# Minibinder variants against the molybdopterin synthase catalytic subunit

The target was the vertebrate molybdopterin synthase catalytic subunit.

Target sequence: MAEDGGSYLDLIKLTTDKLSIDTVSDSVTCSSCGAVSLFLGTTRDHFEGKTVVQLEYEAYVPMAESELRKICADIRATWPTVRHICIHHRLGVVPITETSVIIAVSSPHRHDSLEAVKYCIDTLKATVPIWKKEIYESEEPCWKENKECKWAESRLKSKAS

Starting minibinder: QSKYELLLEARSILQKETGQDAKELLKYVERVIRYFDRKEEGEENVNYTHIQTILNYAIMLAQ

Folding the sequences together gives this model.
């Protein structure tokens, strides 16, 4: 009826292992669903003019999982047609171009799964305490001035002519 | 109340607890505090909502 014994899965995983798109996508596939929507967060090689060589993610796993479950609950309250939700987030080192997070949502038709995926990633970034550290290639040894050199206190025109 | 003051409050709460979950969260909180003490680049990656979540979780573990 309205509530059968069928599963409505919230599949949450924080792992140091490399993430698998196929695994996440397959986990939400359902015969009653004509749509699976996906988001992949990948590592860019630039941030504010610096070359990023890798990211490192840290989290207190029980807390992060609890917050992710709250996001899943919010999704289901907002889009009741959503069937399965899968969120995998990588911890530890994530090299350039590799995936740090995969979100998949299934629903009977595409609108709700697309909306839910967007909500999920936006809310995850805003509320889930997963600590991100960017590792840069060219700044590793910066012993003469950390941020004093780059801090632009006031170089407008000290007294130009 | 600054992000730093909220983190110190969370640390204070957790230091009074003896449970394993509280000890593990305390380690995490102290690492975040160290980032603030060093003024590391990571400060931009920690917003007020994240800090409030940490504090709320600490309060929950103290109950």

All structures and binding effects described here were computed, and none was measured.

## 1. Leu25→His + His50→Ser

Our model estimated that Leu25→His + His50→Ser greatly diminished binding. In the starting binder, Leu25 on helix 2 lay against target Tyr60 and Met63. His50 on helix 4 rested on target residues Thr127 to Pro129 and hydrogen-bonded to the backbone of Lys125 and Val128. The mutant could not be placed reliably on the target, and neither swap could be blamed alone. The starting design remained the incumbent.

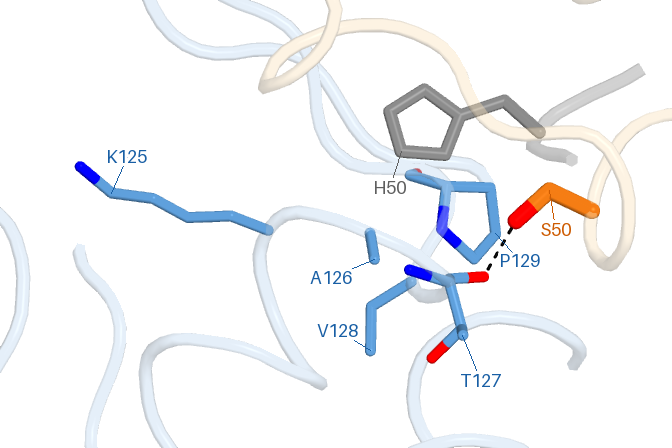
His50→Ser beside target Lys125 to Pro129, with the old side chain gray, the new one orange and target residues blue. Dashes in these pictures mark polar contacts in a single prediction; the text goes by what most predictions agree on, which may be fewer bonds.

## 2. Glu44→Leu

As a variant of the incumbent, Glu44→Leu was predicted to be a stronger binder. Glu44, on helix 3, had no lasting contact with the target, whereas the leucine grazed target Trp131 and Lys132 in a shifted pose. A nonpolar side chain may suit the neighborhood of that indole better than a carboxylate, though such light contact is a thin explanation. The swap was carried forward.

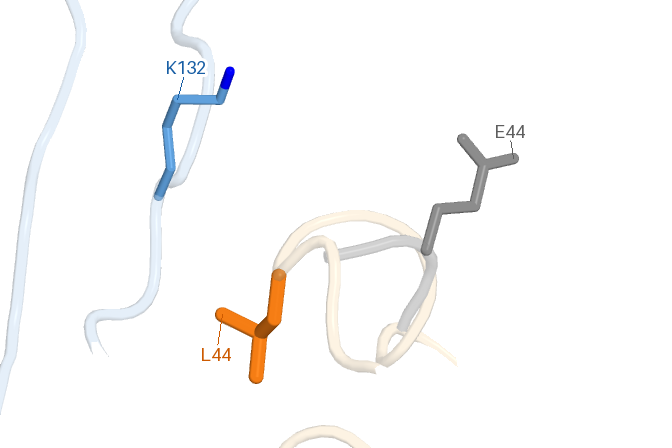
Glu44→Leu near target Lys132, with the old binder laid onto the new pose.

## 3. Tyr28→Trp

For the Tyr28→Trp mutant, predicted binding deteriorated. Tyr28 on helix 2 had touched target Glu58, Ala59, Tyr60, Met63 and Trp131, with hydrogen bonds to Trp131 and the Pro129 backbone. Tryptophan lost both bonds and the Met63 contact, and the binder moved, bringing its Arg31 near the like charge of target Lys133. The larger ring probably could not fit without disturbing its neighbors. Tyrosine stayed.

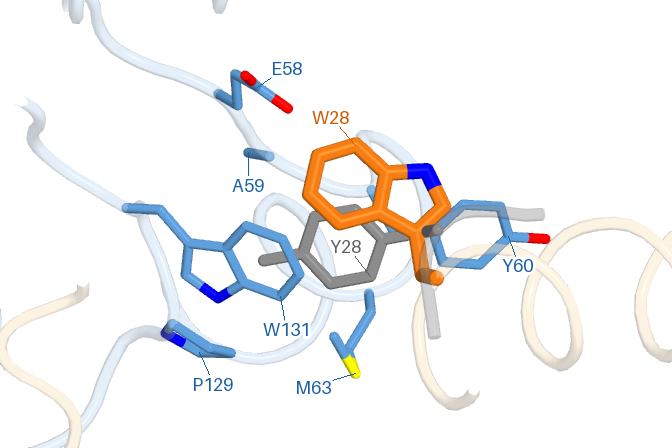
Tyr28→Trp among target Glu58, Ala59, Tyr60, Met63, Pro129 and Trp131.

## 4. Tyr35→Arg + Glu40→Lys

When Tyr35→Arg + Glu40→Lys was introduced, the modelled complex was weaker. Tyr35 on helix 2 had only brushed target Lys133, and the arginine formed a salt bridge with target Glu58. Position 40 on helix 3 made no stable contact in either form. The pose moved, however, separating binder Leu25 from target Met63 and breaking the bond from binder Tyr28 to the target Pro129 backbone. Those losses may have outweighed the new ion pair, and both swaps were dropped.

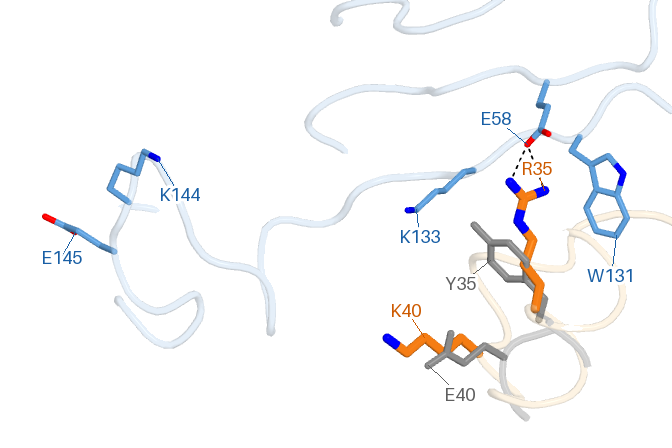
Tyr35→Arg + Glu40→Lys with target Glu58, Trp131 and Lys133.

## 5. Glu40→Gln + Tyr57→Phe

Against the target, Glu40→Gln + Tyr57→Phe made for a far worse predicted binder. Position 40 again had no steady partner. Tyr57 on helix 4 had leaned on target Tyr60 and Met63, while phenylalanine met Pro62 and Met63 in an altered pose. The missing hydroxyl was the likelier culprit, but the paired swaps left that unproven. The incumbent stood.

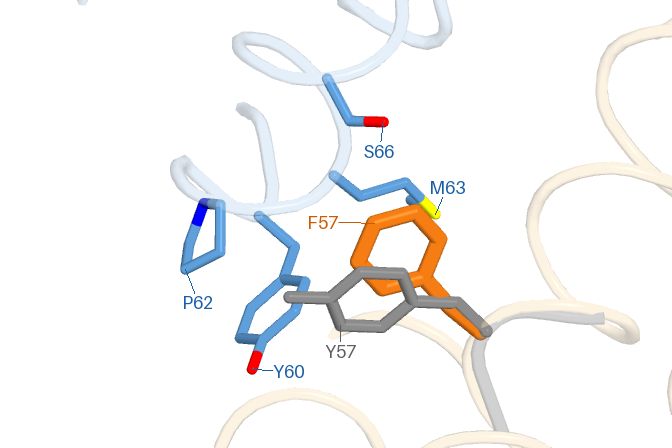
Tyr57→Phe beside target Tyr60, Pro62 and Met63, with the old binder superposed on the new pose.

## 6. Glu43→Trp

Our model estimated that Glu43→Trp diminished binding. Glu43 on helix 3 had skimmed target Lys132, Lys133 and Glu134. Tryptophan made equally glancing contact with target Trp131 to Lys133, and the binder shifted. The big ring apparently found no pocket in which to bury itself, and it was not kept.

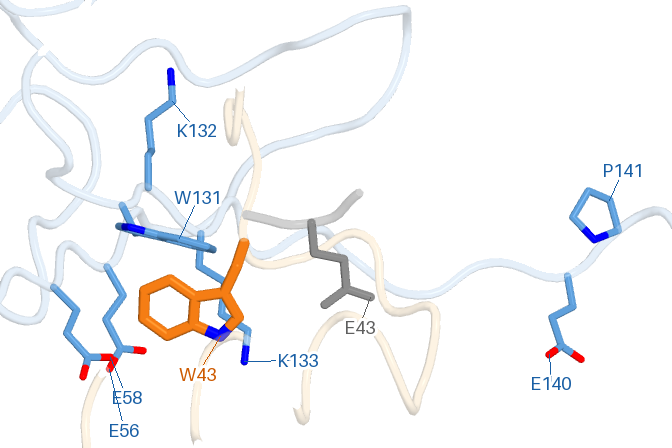
Glu43→Trp near target Trp131, Lys132 and Lys133.

## 7. Glu43→Lys

As a variant of the incumbent, Glu43→Lys was computed to be about equally effective. Lysine kept the same faint contacts with target Lys132, Lys133 and Glu134. Tolerance of a charge reversal suggested that this flexible side chain contributed little electrostatically at this stage. The incumbent kept its glutamate.

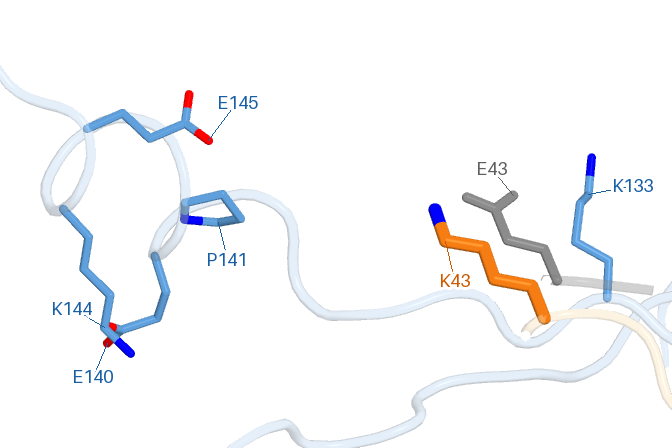
Glu43→Lys with target Lys133, Glu140, Lys144 and Glu145.

## 8. Tyr57→Arg

For the Tyr57→Arg mutant, binding was predicted to deteriorate sharply. Arginine held on to target Met63 but traded Tyr60 for Pro62. The damage spread: binder Leu25 left target Met63, and binder Tyr28 and His50 lost their hydrogen bonds to the target backbone at Pro129 and Lys125, respectively. A flexible, charged side chain seemed a poor substitute for a ring on this largely nonpolar patch, and the swap was discarded.

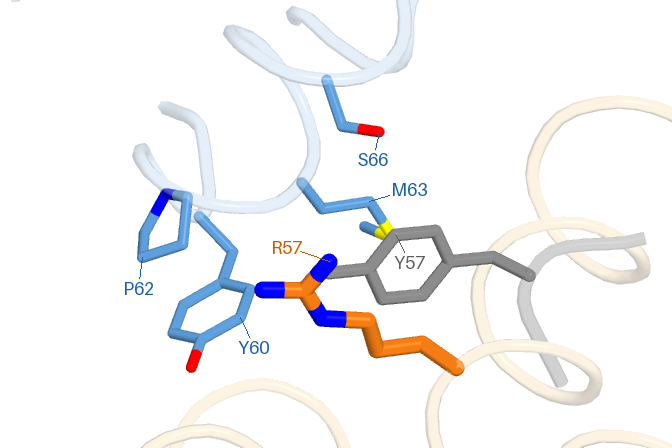
Tyr57→Arg beside target Tyr60, Pro62, Met63 and Ser66.

## 9. Leu25→Phe

When Leu25→Phe was introduced, the predicted complex was tighter. Phenylalanine had the same target partners as leucine, Tyr60 and Met63, but an aromatic face can pair well with both a tyrosine ring and a methionine sulfur. That fit presumably outweighed the losses nearby: binder Asp21 gave up its backbone hydrogen bond to target Tyr60, and binder Tyr28 lost its contact with target Ala59 and its bond to the Pro129 backbone. This mutant became the incumbent.

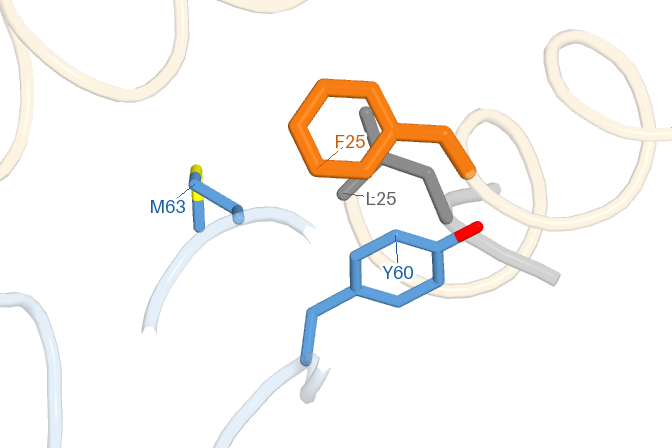
Leu25→Phe against target Tyr60 and Met63.

## 10. Phe25→Met

Phe25→Met made for a worse binder in the predictions. Methionine still reached target Tyr60 and Met63, and binder Asp21 and Tyr28 regained their contacts with target Tyr60 and Ala59, respectively. Binder Tyr57, though, came away from target Pro62, which it touched in the incumbent. With both leucine and methionine behind phenylalanine, a rigid, flat ring appeared to suit this spot, and Phe25 stayed.

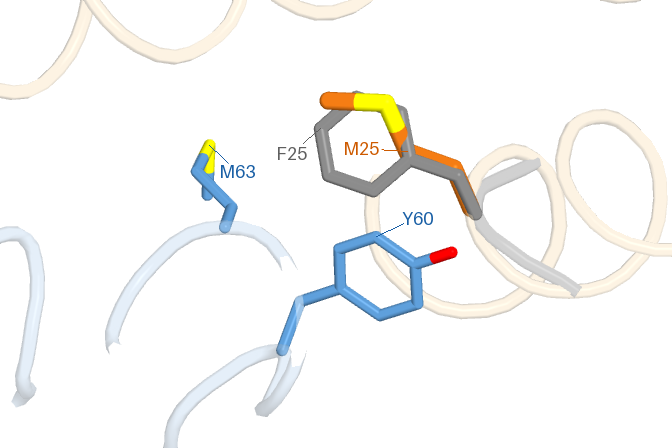
Phe25→Met against target Tyr60 and Met63, with the old binder overlaid on the new pose.

## 11. His50→Trp

Our model estimated that His50→Trp did not appreciably change binding. Like histidine, tryptophan has a ring NH, and it preserved the hydrogen bond to the target Val128 backbone, though not the one to Lys125. It extended the packing from target Thr127, Val128 and Pro129 to Ile130 and Trp131, while binder Tyr28 stopped resting on Trp131. Gains and losses plausibly cancelled, and histidine was retained.

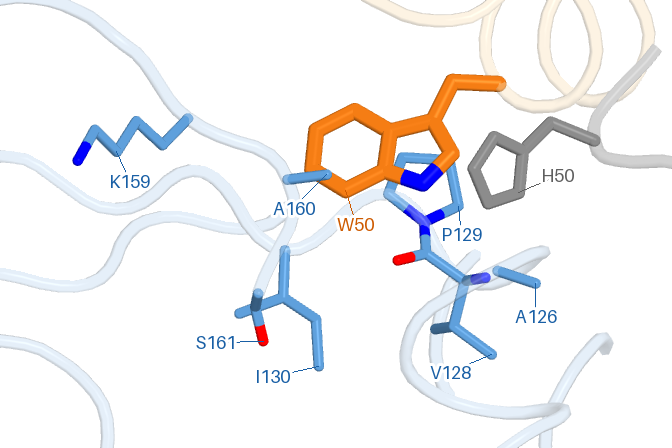
His50→Trp with target Ala126, Val128, Pro129 and Ile130.

## 12. Tyr28→Ala

Compared with the incumbent, Tyr28→Ala was predicted to bind about as well. Tyrosine had touched target Tyr60, Met63 and Trp131 and hydrogen-bonded to the last, whereas alanine reached only Tyr60. The contacts did not explain why losing so much cost so little. At least with Phe25 present, the ring looked dispensable, although the incumbent kept it.

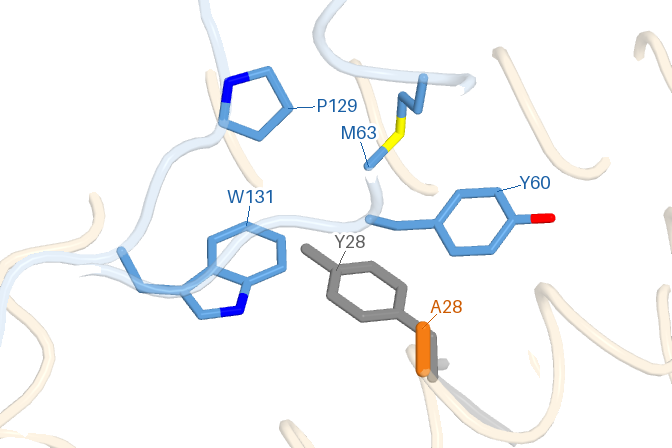
Tyr28→Ala among target Tyr60, Met63, Pro129 and Trp131.

## 13. Tyr57→Leu

For the Tyr57→Leu mutant, computed binding fell steeply. Leucine touched target Tyr60 and Met63 but missed Pro62. Along the same binder helix, His50 lost its bond to the target Lys125 backbone and Thr53 left target Pro129. Hydrophobicity alone was evidently insufficient, and the full length and shape of tyrosine may help seat helix 4. Tyr57 was kept.

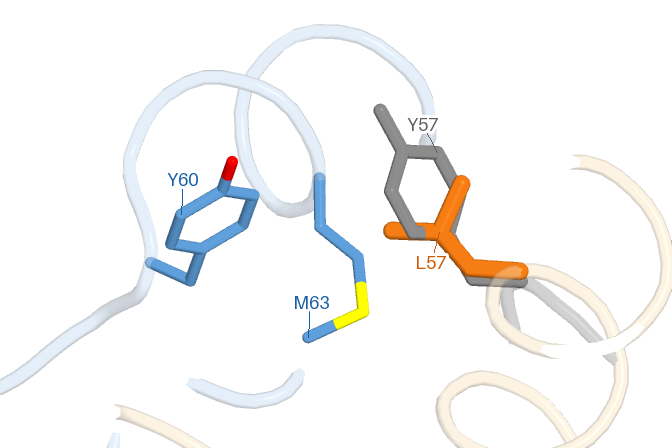
Tyr57→Leu beside target Tyr60 and Met63, with the old binder laid onto the new pose.

## 14. Leu44→Ile

With Leu44→Ile introduced, the complex was predicted to be essentially no different. In the incumbent, Leu44 had settled against target Trp131, and isoleucine did the same. The indole seemed indifferent to where its aliphatic partner branched. Leucine stayed in place.

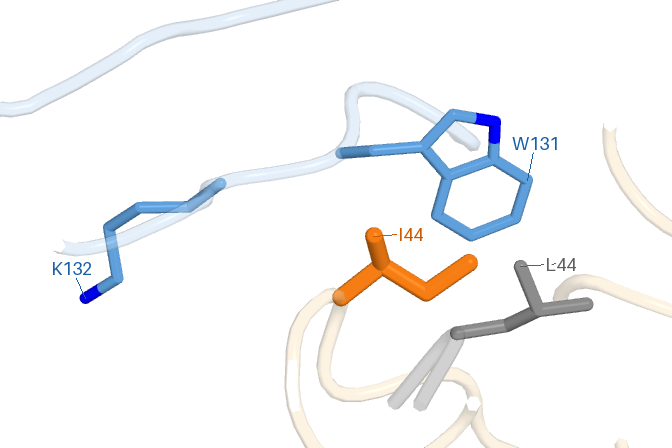
Leu44→Ile next to target Trp131 and Lys132.

## 15. Tyr28→Trp + His50→Thr

Against the target, Tyr28→Trp + His50→Thr made for a worse modelled binder. Trp28 added contact with target Ala59 but lost the hydrogen bond to Trp131. Thr50 still touched target Thr127 and Pro129, but no longer lay on Val128 or bonded to the backbone there or at Lys125. Tryptophan at 28 had already hurt an earlier incumbent, so the loss could not be assigned to threonine alone. Neither swap was adopted.

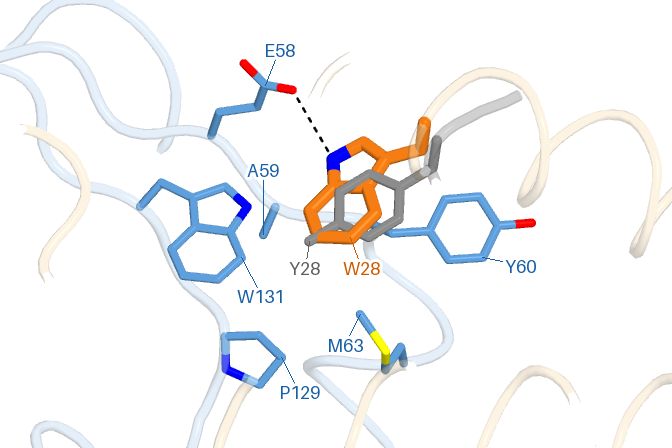
Tyr28→Trp with target Ala59, Tyr60, Met63 and Trp131.

## 16. His50→Leu

Our model estimated that His50→Leu reduced binding. Leucine preserved the packing against target Thr127, Val128 and Pro129, but its side chain could not hydrogen-bond to the backbone, and binder Tyr28 slipped off target Trp131. The tolerated His50→Trp mutant had shared that slip while keeping the Val128 bond, which pointed to the value of a ring-borne donor here. His50 remained.

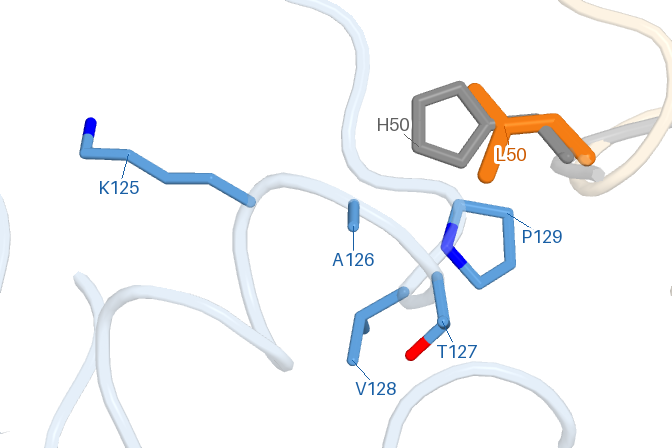
His50→Leu alongside target Lys125 to Pro129.

## 17. Thr49→Leu + Ile54→Trp

As a variant of the incumbent, Thr49→Leu + Ile54→Trp was a much weaker predicted binder. On helix 4, Thr49 had sat against target Thr127, whereas leucine only grazed Ala126. Trp54 kept isoleucine's contact with target Met63 and added Pro129, but the pose changed and binder Tyr28 lost Met63. The indole may have crowded the interface, though neither swap was tested alone. Both were dropped.

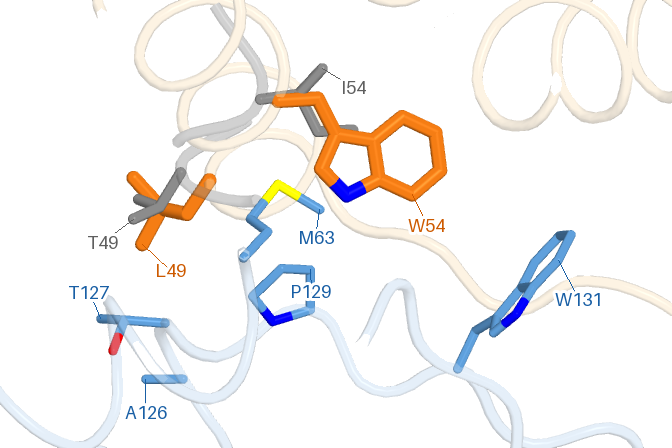
Thr49→Leu + Ile54→Trp with target Met63, Ala126, Thr127 and Pro129.

## 18. Lys39→Gly + Val46→Leu

For the Lys39→Gly + Val46→Leu mutant, predicted binding improved. Both positions lay in binder loops. Lys39 had no persistent partner, and glycine just brushed target Trp151. Val46 had touched target Trp131, and the longer leucine spanned both Trp131 and Pro129.

Elsewhere, binder Arg31 came onto target Trp131, binder Ile54 reached target Pro129, and binder Leu44 formed a backbone-to-backbone hydrogen bond with target Lys132, while binder Thr53 left target Met63. Leucine's reach, glycine's flexibility or both may have let this segment settle closer. The two swaps were carried forward together.

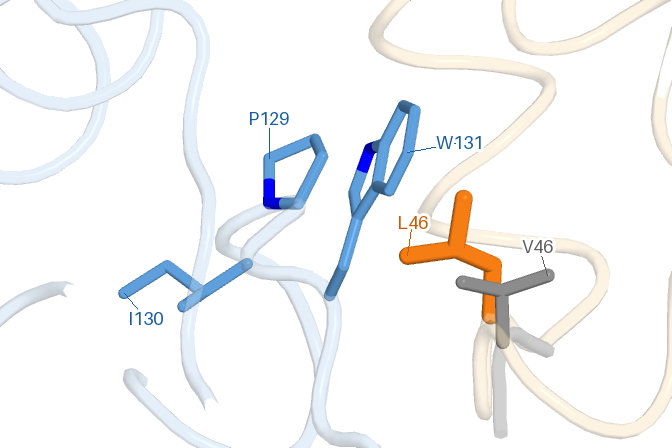
Val46→Leu beside target Pro129, Ile130 and Trp131, with the old binder superposed on the new pose.

## The resulting design

The best design carried Leu25→Phe + Lys39→Gly + Glu44→Leu + Val46→Leu. It was predicted to bind far better than the start, through a confidently modelled interface.

Final sequence: QSKYELLLEARSILQKETGQDAKEFLKYVERVIRYFDRGEEGELNLNYTHIQTILNYAIMLAQ

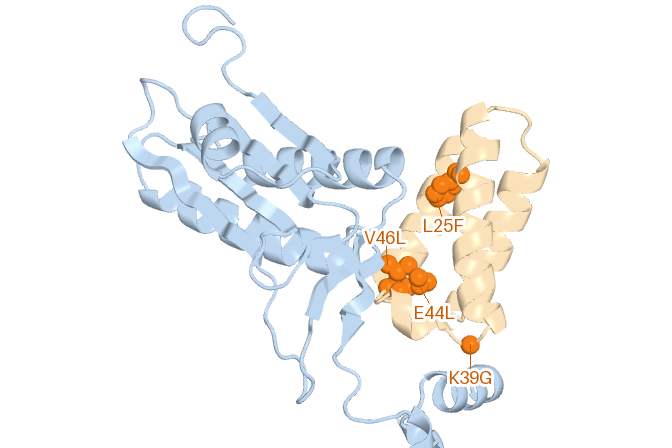
The whole final complex, with the target pale blue, the binder pale orange and the side chains that differ from the start as orange spheres.

## What this target wants from a binder

The predictions favored aromatic cover for the target patch formed by Tyr60, Pro62 and Met63. Phenylalanine beat leucine and methionine at binder position 25. Tyr57 looked the least replaceable residue, since every mutant lacking it fared far worse.

At target Lys125 to Pro129, they favored a ring at binder position 50 that could both pack and donate a hydrogen bond to the backbone. Histidine and tryptophan served about equally, and leucine fell short.

Around target Trp131, they favored medium-sized aliphatic side chains: leucine or isoleucine at binder position 44, and leucine at 46, which was tested only alongside Gly39. Salt bridges from binder Arg31 to target Glu58 and from binder Glu43 to target Lys133 bordered the final interface, but their worth was not established, and position 43 had earlier tolerated lysine.

The predictions argued against tryptophan at binder positions 28 and 43, against enlarging 49 and 54 together, and against gaining a salt bridge at the expense of existing packing. Position 28 tolerated alanine despite tyrosine's many contacts, so a busy side chain was not necessarily an essential one.